# Side-chain replacements in a minibinder against a pneumococcal IS110 transposase

The binder covered a patch of β-sheet, together with a neighbouring helix and loop, on an IS110 family transposase from Streptococcus pneumoniae. The patch was largely nonpolar, with aromatic side chains at one end and acidic ones at the other.

Target sequence, possibly a single domain of the protein: MDNQVDLKYYIWRYSHALCGIDVAKNKHDVTALNVSGKTVLKPLTFSNNKAGFELLDLSLRQLNQDYLIALEDTGHYAFNLLNFLHEQGYKVYTY

Starting minibinder, 79 residues: DIEITSRVGDYILKAVQEDGKFIYSVQDLAGPDGKPKEFKKAEDFIQEVLKTPNLEALIQAFMIYLRAAKVERAEAAAQ

Predicted starting complex, target first:
């Protein structure tokens, strides 16, 4: 087992809410857990455009967690979302 | 019926649709019993994966849950 993977898990589990985004062409889906592992954002769909990104941002800020956002770097489909998340100051893990 | 499967190292994560509802499972192939644990609730499935010190497995469990929930919403809207 990779010690670096274990260390990332422990840092994540005790430091951040985890926000997972499933990236697609036209729409994305998101859910989030708090640091205790409880769902704080039930699955939500948002459009792959500025209006959808603003809905995501509002939803996450209303929950007031310290997020680590995980998404697959699909290249073209994820590009604008990744730029938006960076501009808003979110911590992003891509895989 | 729809099956959503992901493998992360020795973990096999699934959501399998039965009668319009998803059954989730976690299988640790390196574990002593090696048999899948099944869950009717996504929250219980995710709590089981949280016992695993593997961030990639947790992320894939999230993706399975998101995709299963999307199918359920789409099927509900079609009725």
């Amino acid at each position: 087992m990779d010690n670096q993977v274990d260390l990332k898990y422990y840092i994540w589990r005790y430091s951040h809410a985890l926000c997972g985004i499933d990236v697609a062409k036209n729409k994305h889906d998101v859910t989030a857990l708090n640091v205790s592992g409880k769902t704080v954002l039930k699955p939500l769909t948002f459009s792959n455009n500025k209006a959808g990104f603003e809905l995501l941002d509002l939803s996450l800020r209303q929950l007031n967690q310290d997020y680590l956002i995980a998404l697959e770097d699909t290249g073209h489909y994820a590009f604008n979302l990744l730029n938006f998340l960076h501009e808003q100051g979110y911590k992003v893990y891509t895989y | 019926d729809i099956e959503i499967t992901s493998r992360v190292g020795d973990y096999i994560l699934k959501a399998v649709q039965e009668d319009g509802k998803f059954i989730y499972s976690v299988q640790d192939l390196a574990g002593p019993d090696g048999k899948p644990k099944e869950f009717k609730k996504a929250e219980d499935f995710i709590q089981e994966v949280l016992k695993t010190p593997n961030l990639e497995a947790l992320i894939q469990a999230f993706m399975i849950y998101l995709r299963a929930a999307k199918v359920e919403r789409a099927e509900a809207a079609a009725q």

All structures here were modelled, and every gain, loss or lack of change in binding is a computed estimate rather than a measurement.

In the starting model, the binder's second helix lay across the sheet, running from the target's Trp12 and Leu18, past Gly20 and Thr31, to Asp22 and Asp29. The binder's first helix and the loop after it reached the target's Leu33, Gly37 and Tyr9. Each mutant below carried one replacement in the binder and was compared with the best design so far, which at first was the starting sequence.

## Thr5→Glu

Thr5, in the binder's first strand, had no lasting contact with the target. With glutamate in its place, predicted binding was essentially unchanged, and the replacement was not kept. Glu5 did not reach the target either. A few contacts appeared elsewhere, including one between binder Phe62 and target Gly20, but they brought no evident benefit.

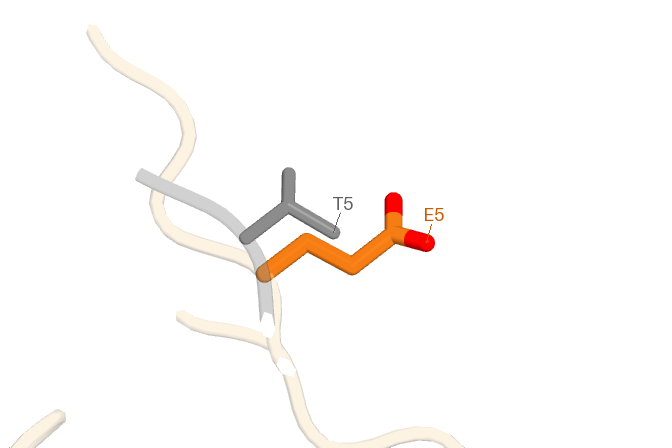
Thr5→Glu, with the old side chain in gray and the new one in orange; target residues, blue in these close-ups, are too distant to appear here. In every panel, a dashed line is a polar contact in that particular model; only those that persist from model to model count as bonds in the text.

## Glu43→Asp

Glu43, in the first helix, only grazed the target's Thr39. The aspartate mutant was predicted to bind about as tightly as the starting design and was set aside. Its shorter side chain formed a hydrogen bond to Thr39. Such bonds at the rim of an interface compete with water, which may be why this one added so little.

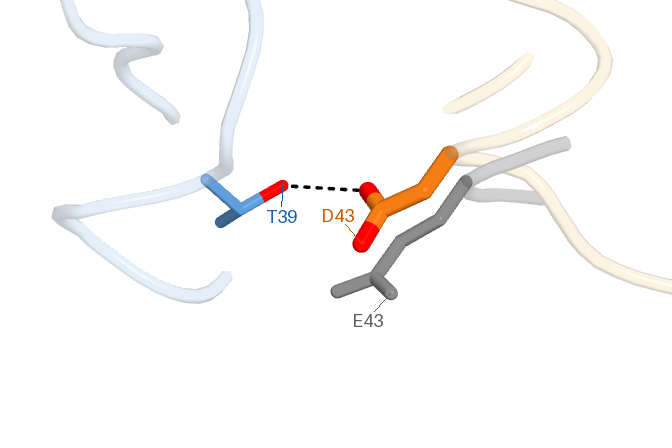
Glu43→Asp beside the target's Thr39.

## Met63→Glu

Met63, in the second helix, lay over the target's Gly20, Ile21 and Asp22. Glutamate here was predicted to bind more weakly, so methionine stayed. The mutant had no reliable placement on the target, leaving its contacts unknown. Glycine leaves room on a sheet for a flexible nonpolar side chain, whereas a carboxylate would probably be partly buried there and repelled by Asp22.

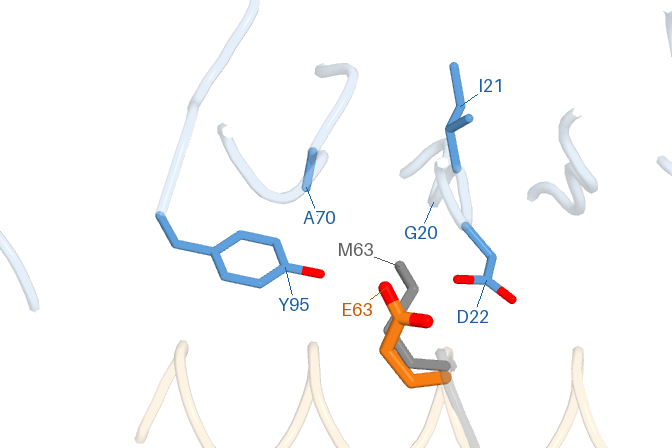
Met63→Glu with the target's Gly20, Ile21, Asp22, Ala70 and Tyr95.

## Pro53→Trp

Pro53, in the loop between the helices, rested against the target's Tyr9. Tryptophan left predicted binding much as it was and was not adopted. The larger ring touched both Tyr9 and Tyr10 of the target, while binder Arg67 lost its close packing with target Asp22. Extra aromatic contact at this edge apparently offered no net advantage.

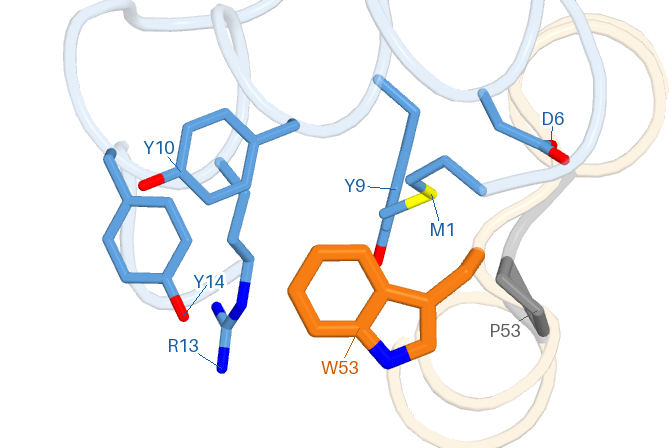
Pro53→Trp near the target's Tyr9, Tyr10, Arg13 and Tyr14.

## Leu58→Pro

Leu58, early in the second helix, made nonpolar contacts with the target's Trp12 and Leu18. Weaker binding was predicted for the proline mutant, which was dropped. Its position on the target was uncertain. Proline lacks both leucine's reach and the backbone NH used in helical hydrogen bonding, so lost packing, a distorted helix or both could have been responsible.

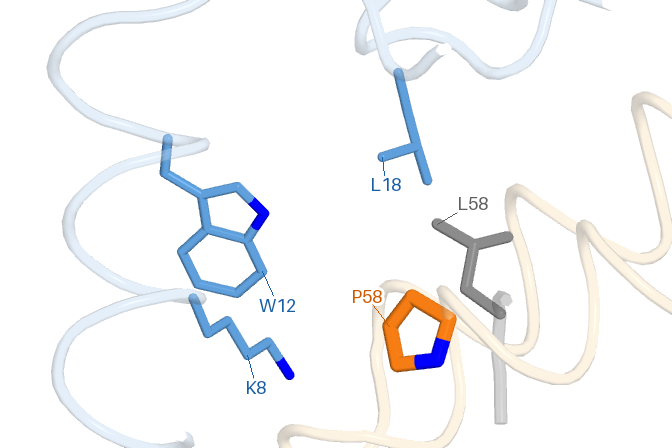
Leu58→Pro with the target's Lys8, Trp12 and Leu18.

## Arg73→Ile

Arg73, far along the second helix, formed a salt bridge with the target's Asp29 and a hydrogen bond to its Thr45. The isoleucine mutant was predicted to bind about equally well, and arginine was retained. Ile73 gave up both polar interactions and merely brushed target Pro43, as contacts shifted elsewhere along the helix. This peripheral salt bridge seemed dispensable, perhaps because it was exposed to solvent.

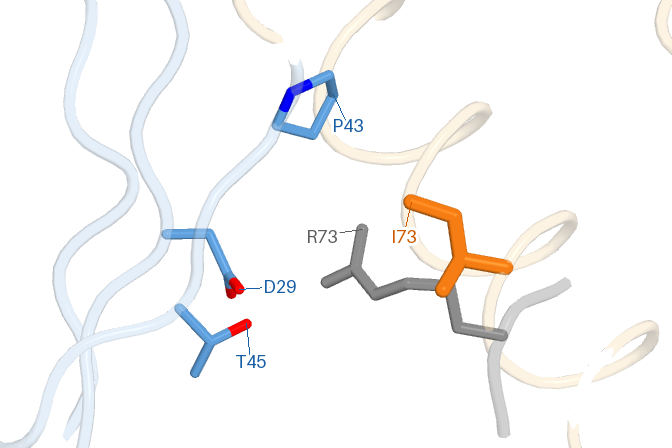
Arg73→Ile with the target's Asp29, Pro43 and Thr45.

## Tyr65→Met

Tyr65, in the second helix, leaned on the target's Pro43. Methionine made no appreciable difference to predicted binding and was not carried forward. It had only glancing contact with the target's Thr31 and Leu33, though other residues of the helix picked up contacts. Aromatic rings often stack well against proline, but this pairing appeared to contribute little.

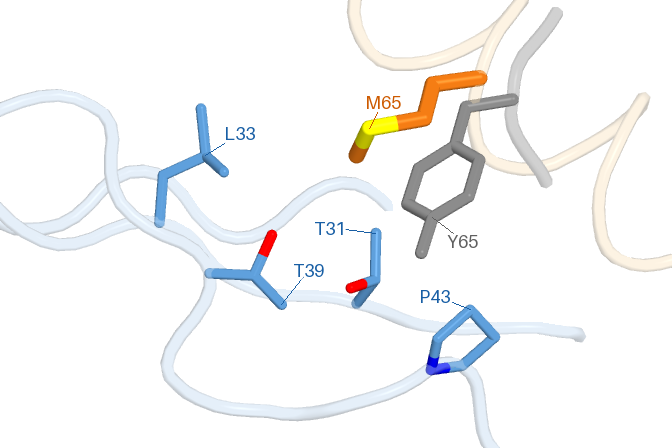
Tyr65→Met with the target's Thr31, Leu33, Thr39 and Pro43.

## Asn54→Glu

Asn54, in the loop just before the second helix, made only slight contact with the target's Tyr9. The glutamate mutant was predicted to bind more weakly and was discarded. No dependable bound arrangement emerged, and so faint an original contact does not explain the loss. Asparagine often caps a helix or supports a tight turn, so it may have helped to shape the binder itself.

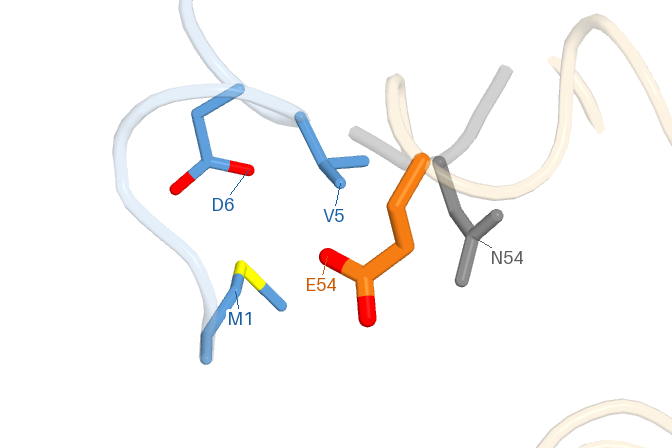
Asn54→Glu, laid onto the earlier design's pose, near the target's Met1, Val5 and Asp6.

## Tyr65→Ala

Here Tyr65, the binder residue lying against the target's Pro43, was cut back to alanine. Predicted binding held steady, and the starting sequence remained the best design so far. Ala65 had no persistent contact with the target, and its neighbours Leu66 and Arg67 lost some of theirs. Together with the methionine mutant, this suggested that position 65 did not need a large side chain.

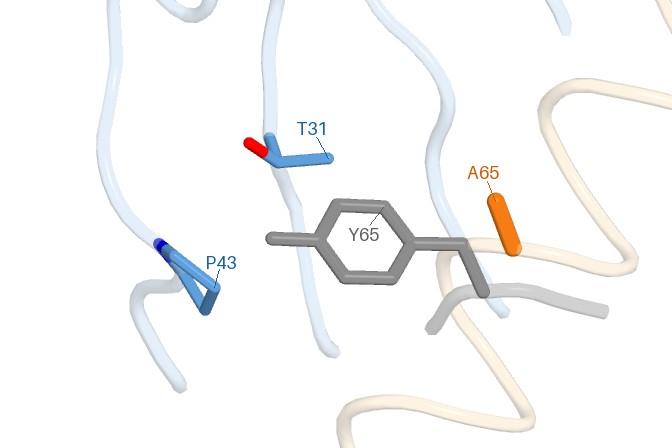
Tyr65→Ala with the target's Thr31 and Pro43.

## Ile59→Leu

Ile59, in the second helix, sat among the target's Ala70, Tyr93 and Tyr95. With leucine, the binder was predicted to bind far more weakly, so isoleucine was kept. The mutant could not be placed on the target with any certainty. These side chains are isomers of similar hydrophobicity, but isoleucine branches closer to the backbone. The site may therefore have been sensitive to shape, so that even a conservative replacement fitted poorly.

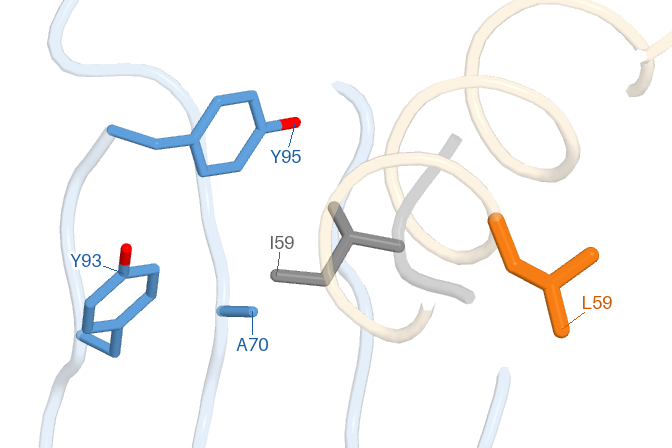
Ile59→Leu, laid onto the earlier design's pose, with the target's Ala70, Tyr93 and Tyr95.

## Leu66→Asp

Leu66, midway along the second helix, covered the target's Asp29, Val30, Thr31 and Pro43. Much weaker binding was predicted with aspartate, and the mutant was rejected. Modelling gave no trustworthy complex. The replacement probably removed a nonpolar anchor while pressing a negative charge against the sheet, close to the target's own Asp29.

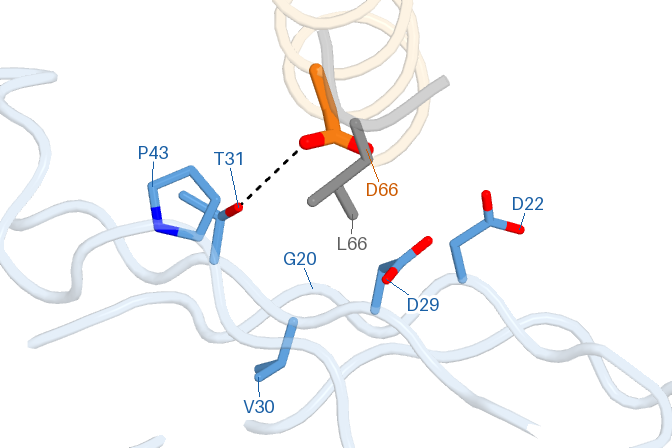
Leu66→Asp with the target's Gly20, Asp22, Asp29, Val30, Thr31 and Pro43.

## Leu66→Phe

The same leucine, spanning the target's Asp29 to Thr31 and Pro43, was next replaced by phenylalanine. This mutant was predicted to bind about as tightly as the best design so far and did not displace it. The ring kept the contacts with Asp29 to Thr31 and extended to Gly20, Ile21 and Asp22, but left Pro43. Binder Lys70 gained a salt bridge to target Asp22, while binder Leu58, Met63 and Tyr65 lost contacts. Position 66 seemed to need a nonpolar side chain, with some freedom in size.

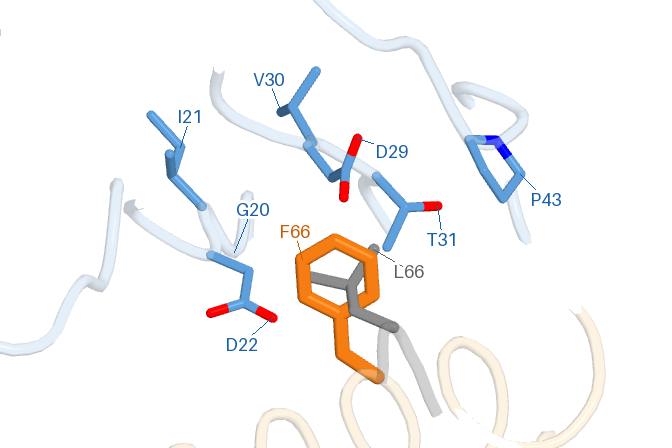
Leu66→Phe with the target's Gly20 to Asp22, Asp29 to Thr31, and Pro43.

## Ile46→Met

Ile46, in the first helix, nestled against the target's Leu33. Exchanging it for methionine had little effect on predicted binding, so isoleucine remained. Met46 touched the same leucine, and nearby binder Glu43 gained a hydrogen bond to target Thr39. Either nonpolar side chain appeared able to do this job.

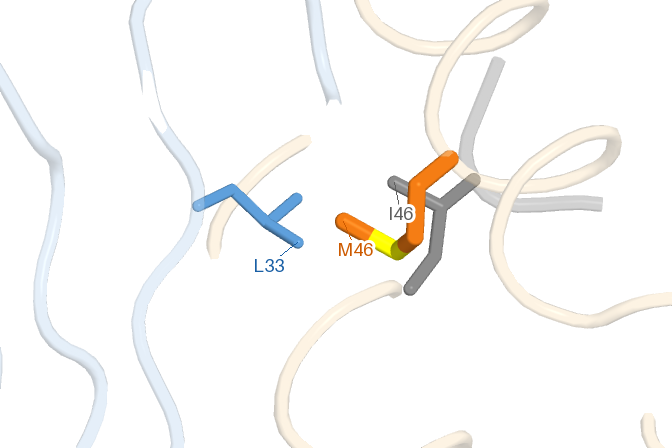
Ile46→Met against the target's Leu33.

## Lys70→Arg

Lys70, in the second helix, made only marginal contact with the target's Asp29. The arginine mutant was predicted to bind more tightly and became the best design so far. Arg70 formed salt bridges with both Asp22 and Asp29 of the target. As the charge was unchanged, geometry was the likely reason: arginine's broad guanidinium group can donate hydrogen bonds in several directions and so bridge neighbouring carboxylates more readily than lysine's amine.

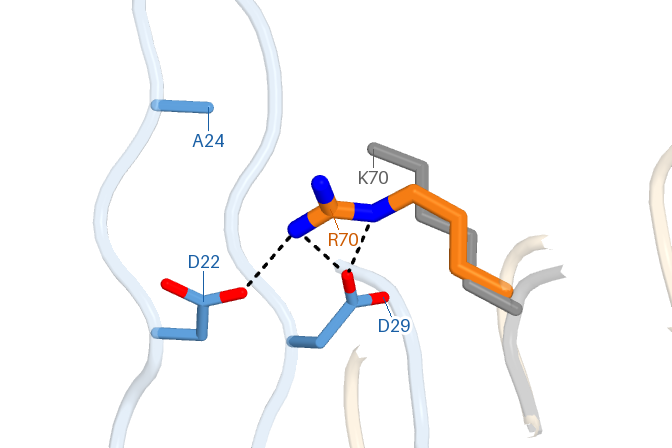
Lys70→Arg with the target's Asp22, Ala24 and Asp29.

## Phe62→Val

In the design carrying Arg70, Phe62 lay at the heart of the interface, touching the target's Leu18, Gly20, Thr31 and Leu33. With valine there, the binder was predicted to bind far more tightly, and this mutant became the best design so far, retaining Arg70.

Val62 kept only the contact with Leu33. Binder Ile59 now reached target Leu18, while binder Gln47 and Leu50 lost their contacts with target Gly37. These changes alone do not account for so large a gain. One possibility is that the ring had been too bulky, and that valine let the helix settle better against the sheet.

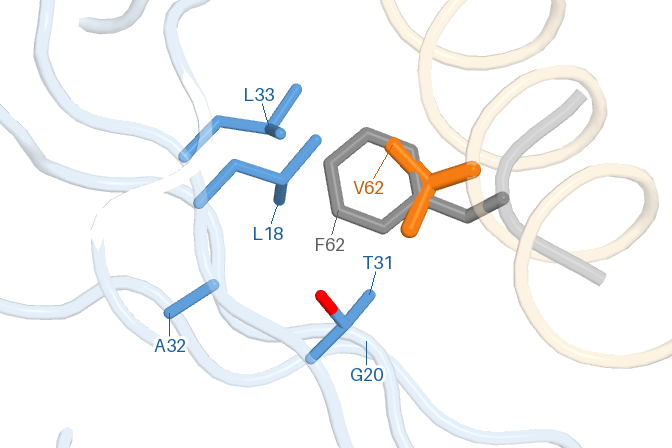
Phe62→Val with the target's Leu18, Gly20, Thr31, Ala32 and Leu33.

## Glu18→Arg

Glu18, in the binder's second strand, had no regular contact with the target. Arginine there, added to Val62 and Arg70, left predicted binding about the same and was not retained. Arg18 also stayed clear of the target, so the reversed charge was presumably too remote to matter.

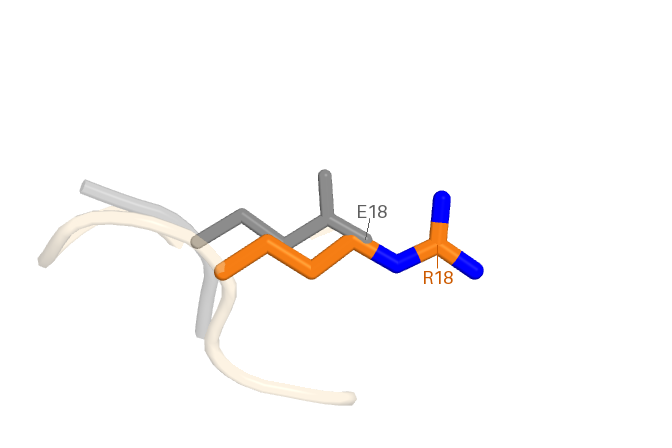
Glu18→Arg, with no target residue near enough to be drawn.

## Thr52→Tyr

Thr52, in the loop between the helices, just skimmed the target's Tyr9. The tyrosine mutant was predicted to bind neither more tightly nor more weakly to any clear degree, and threonine stayed. Tyr52 made the same faint contact, suggesting that its ring found no useful surface to rest on.

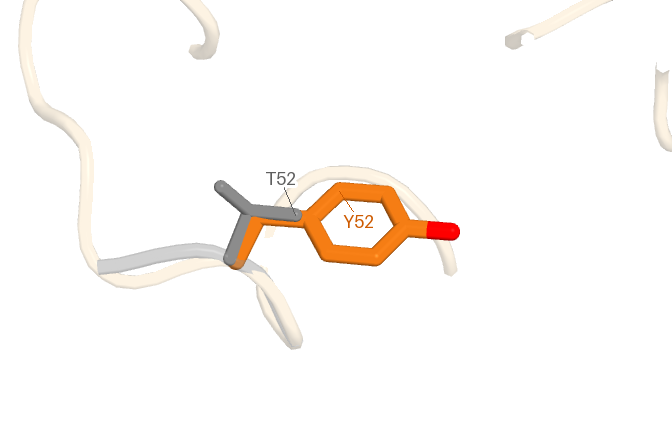
Thr52→Tyr, with no target residue close enough to be shown.

## The final design and what the target favors

The best design overall carried Lys70→Arg and Phe62→Val. It was predicted to bind far more tightly than the starting sequence, and its interface was modelled with confidence.

Final sequence: DIEITSRVGDYILKAVQEDGKFIYSVQDLAGPDGKPKEFKKAEDFIQEVLKTPNLEALIQAVMIYLRAARVERAEAAAQ

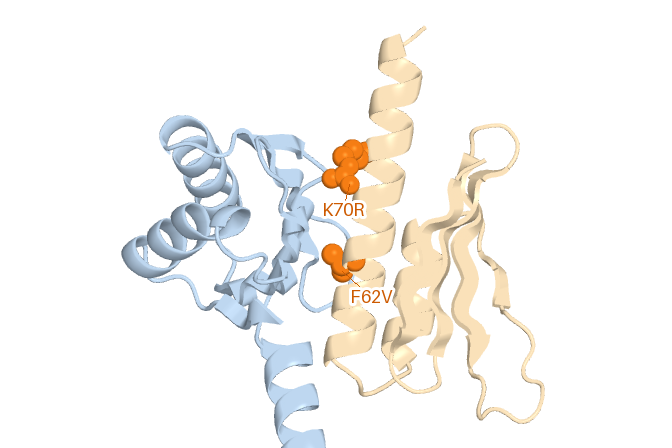
The final complex, with the target in pale blue, the binder in pale orange, and the replaced side chains, Val62 and Arg70, as orange spheres.

The predictions favored a helix with a well-fitted nonpolar face lying across the target's sheet. On the binder, that meant Leu58 against target Leu18, Ile59 among Ala70, Tyr93 and Tyr95, Met63 over Gly20, and leucine or phenylalanine at position 66 over Val30 and Thr31. At position 62, beside target Leu33, compact valine was strongly preferred to phenylalanine despite touching less of the target.

At the acidic end, the predictions favored arginine at binder position 70, bridging target Asp22 and Asp29. Binder Arg67 also paired with Asp22 but was never varied, and the more peripheral Arg73 was replaceable. Binder positions 43, 46, 52, 53 and 65 tolerated the replacements tried without gaining from them, as did the distant positions 5 and 18.

The predictions argued against acidic side chains at binder positions 63 and 66, proline at 58, glutamate in place of the loop's Asn54, and even leucine in place of Ile59. Overall, they favored nonpolar side chains of suitable size and shape in the centre, with an arginine placed to meet the target's paired aspartates.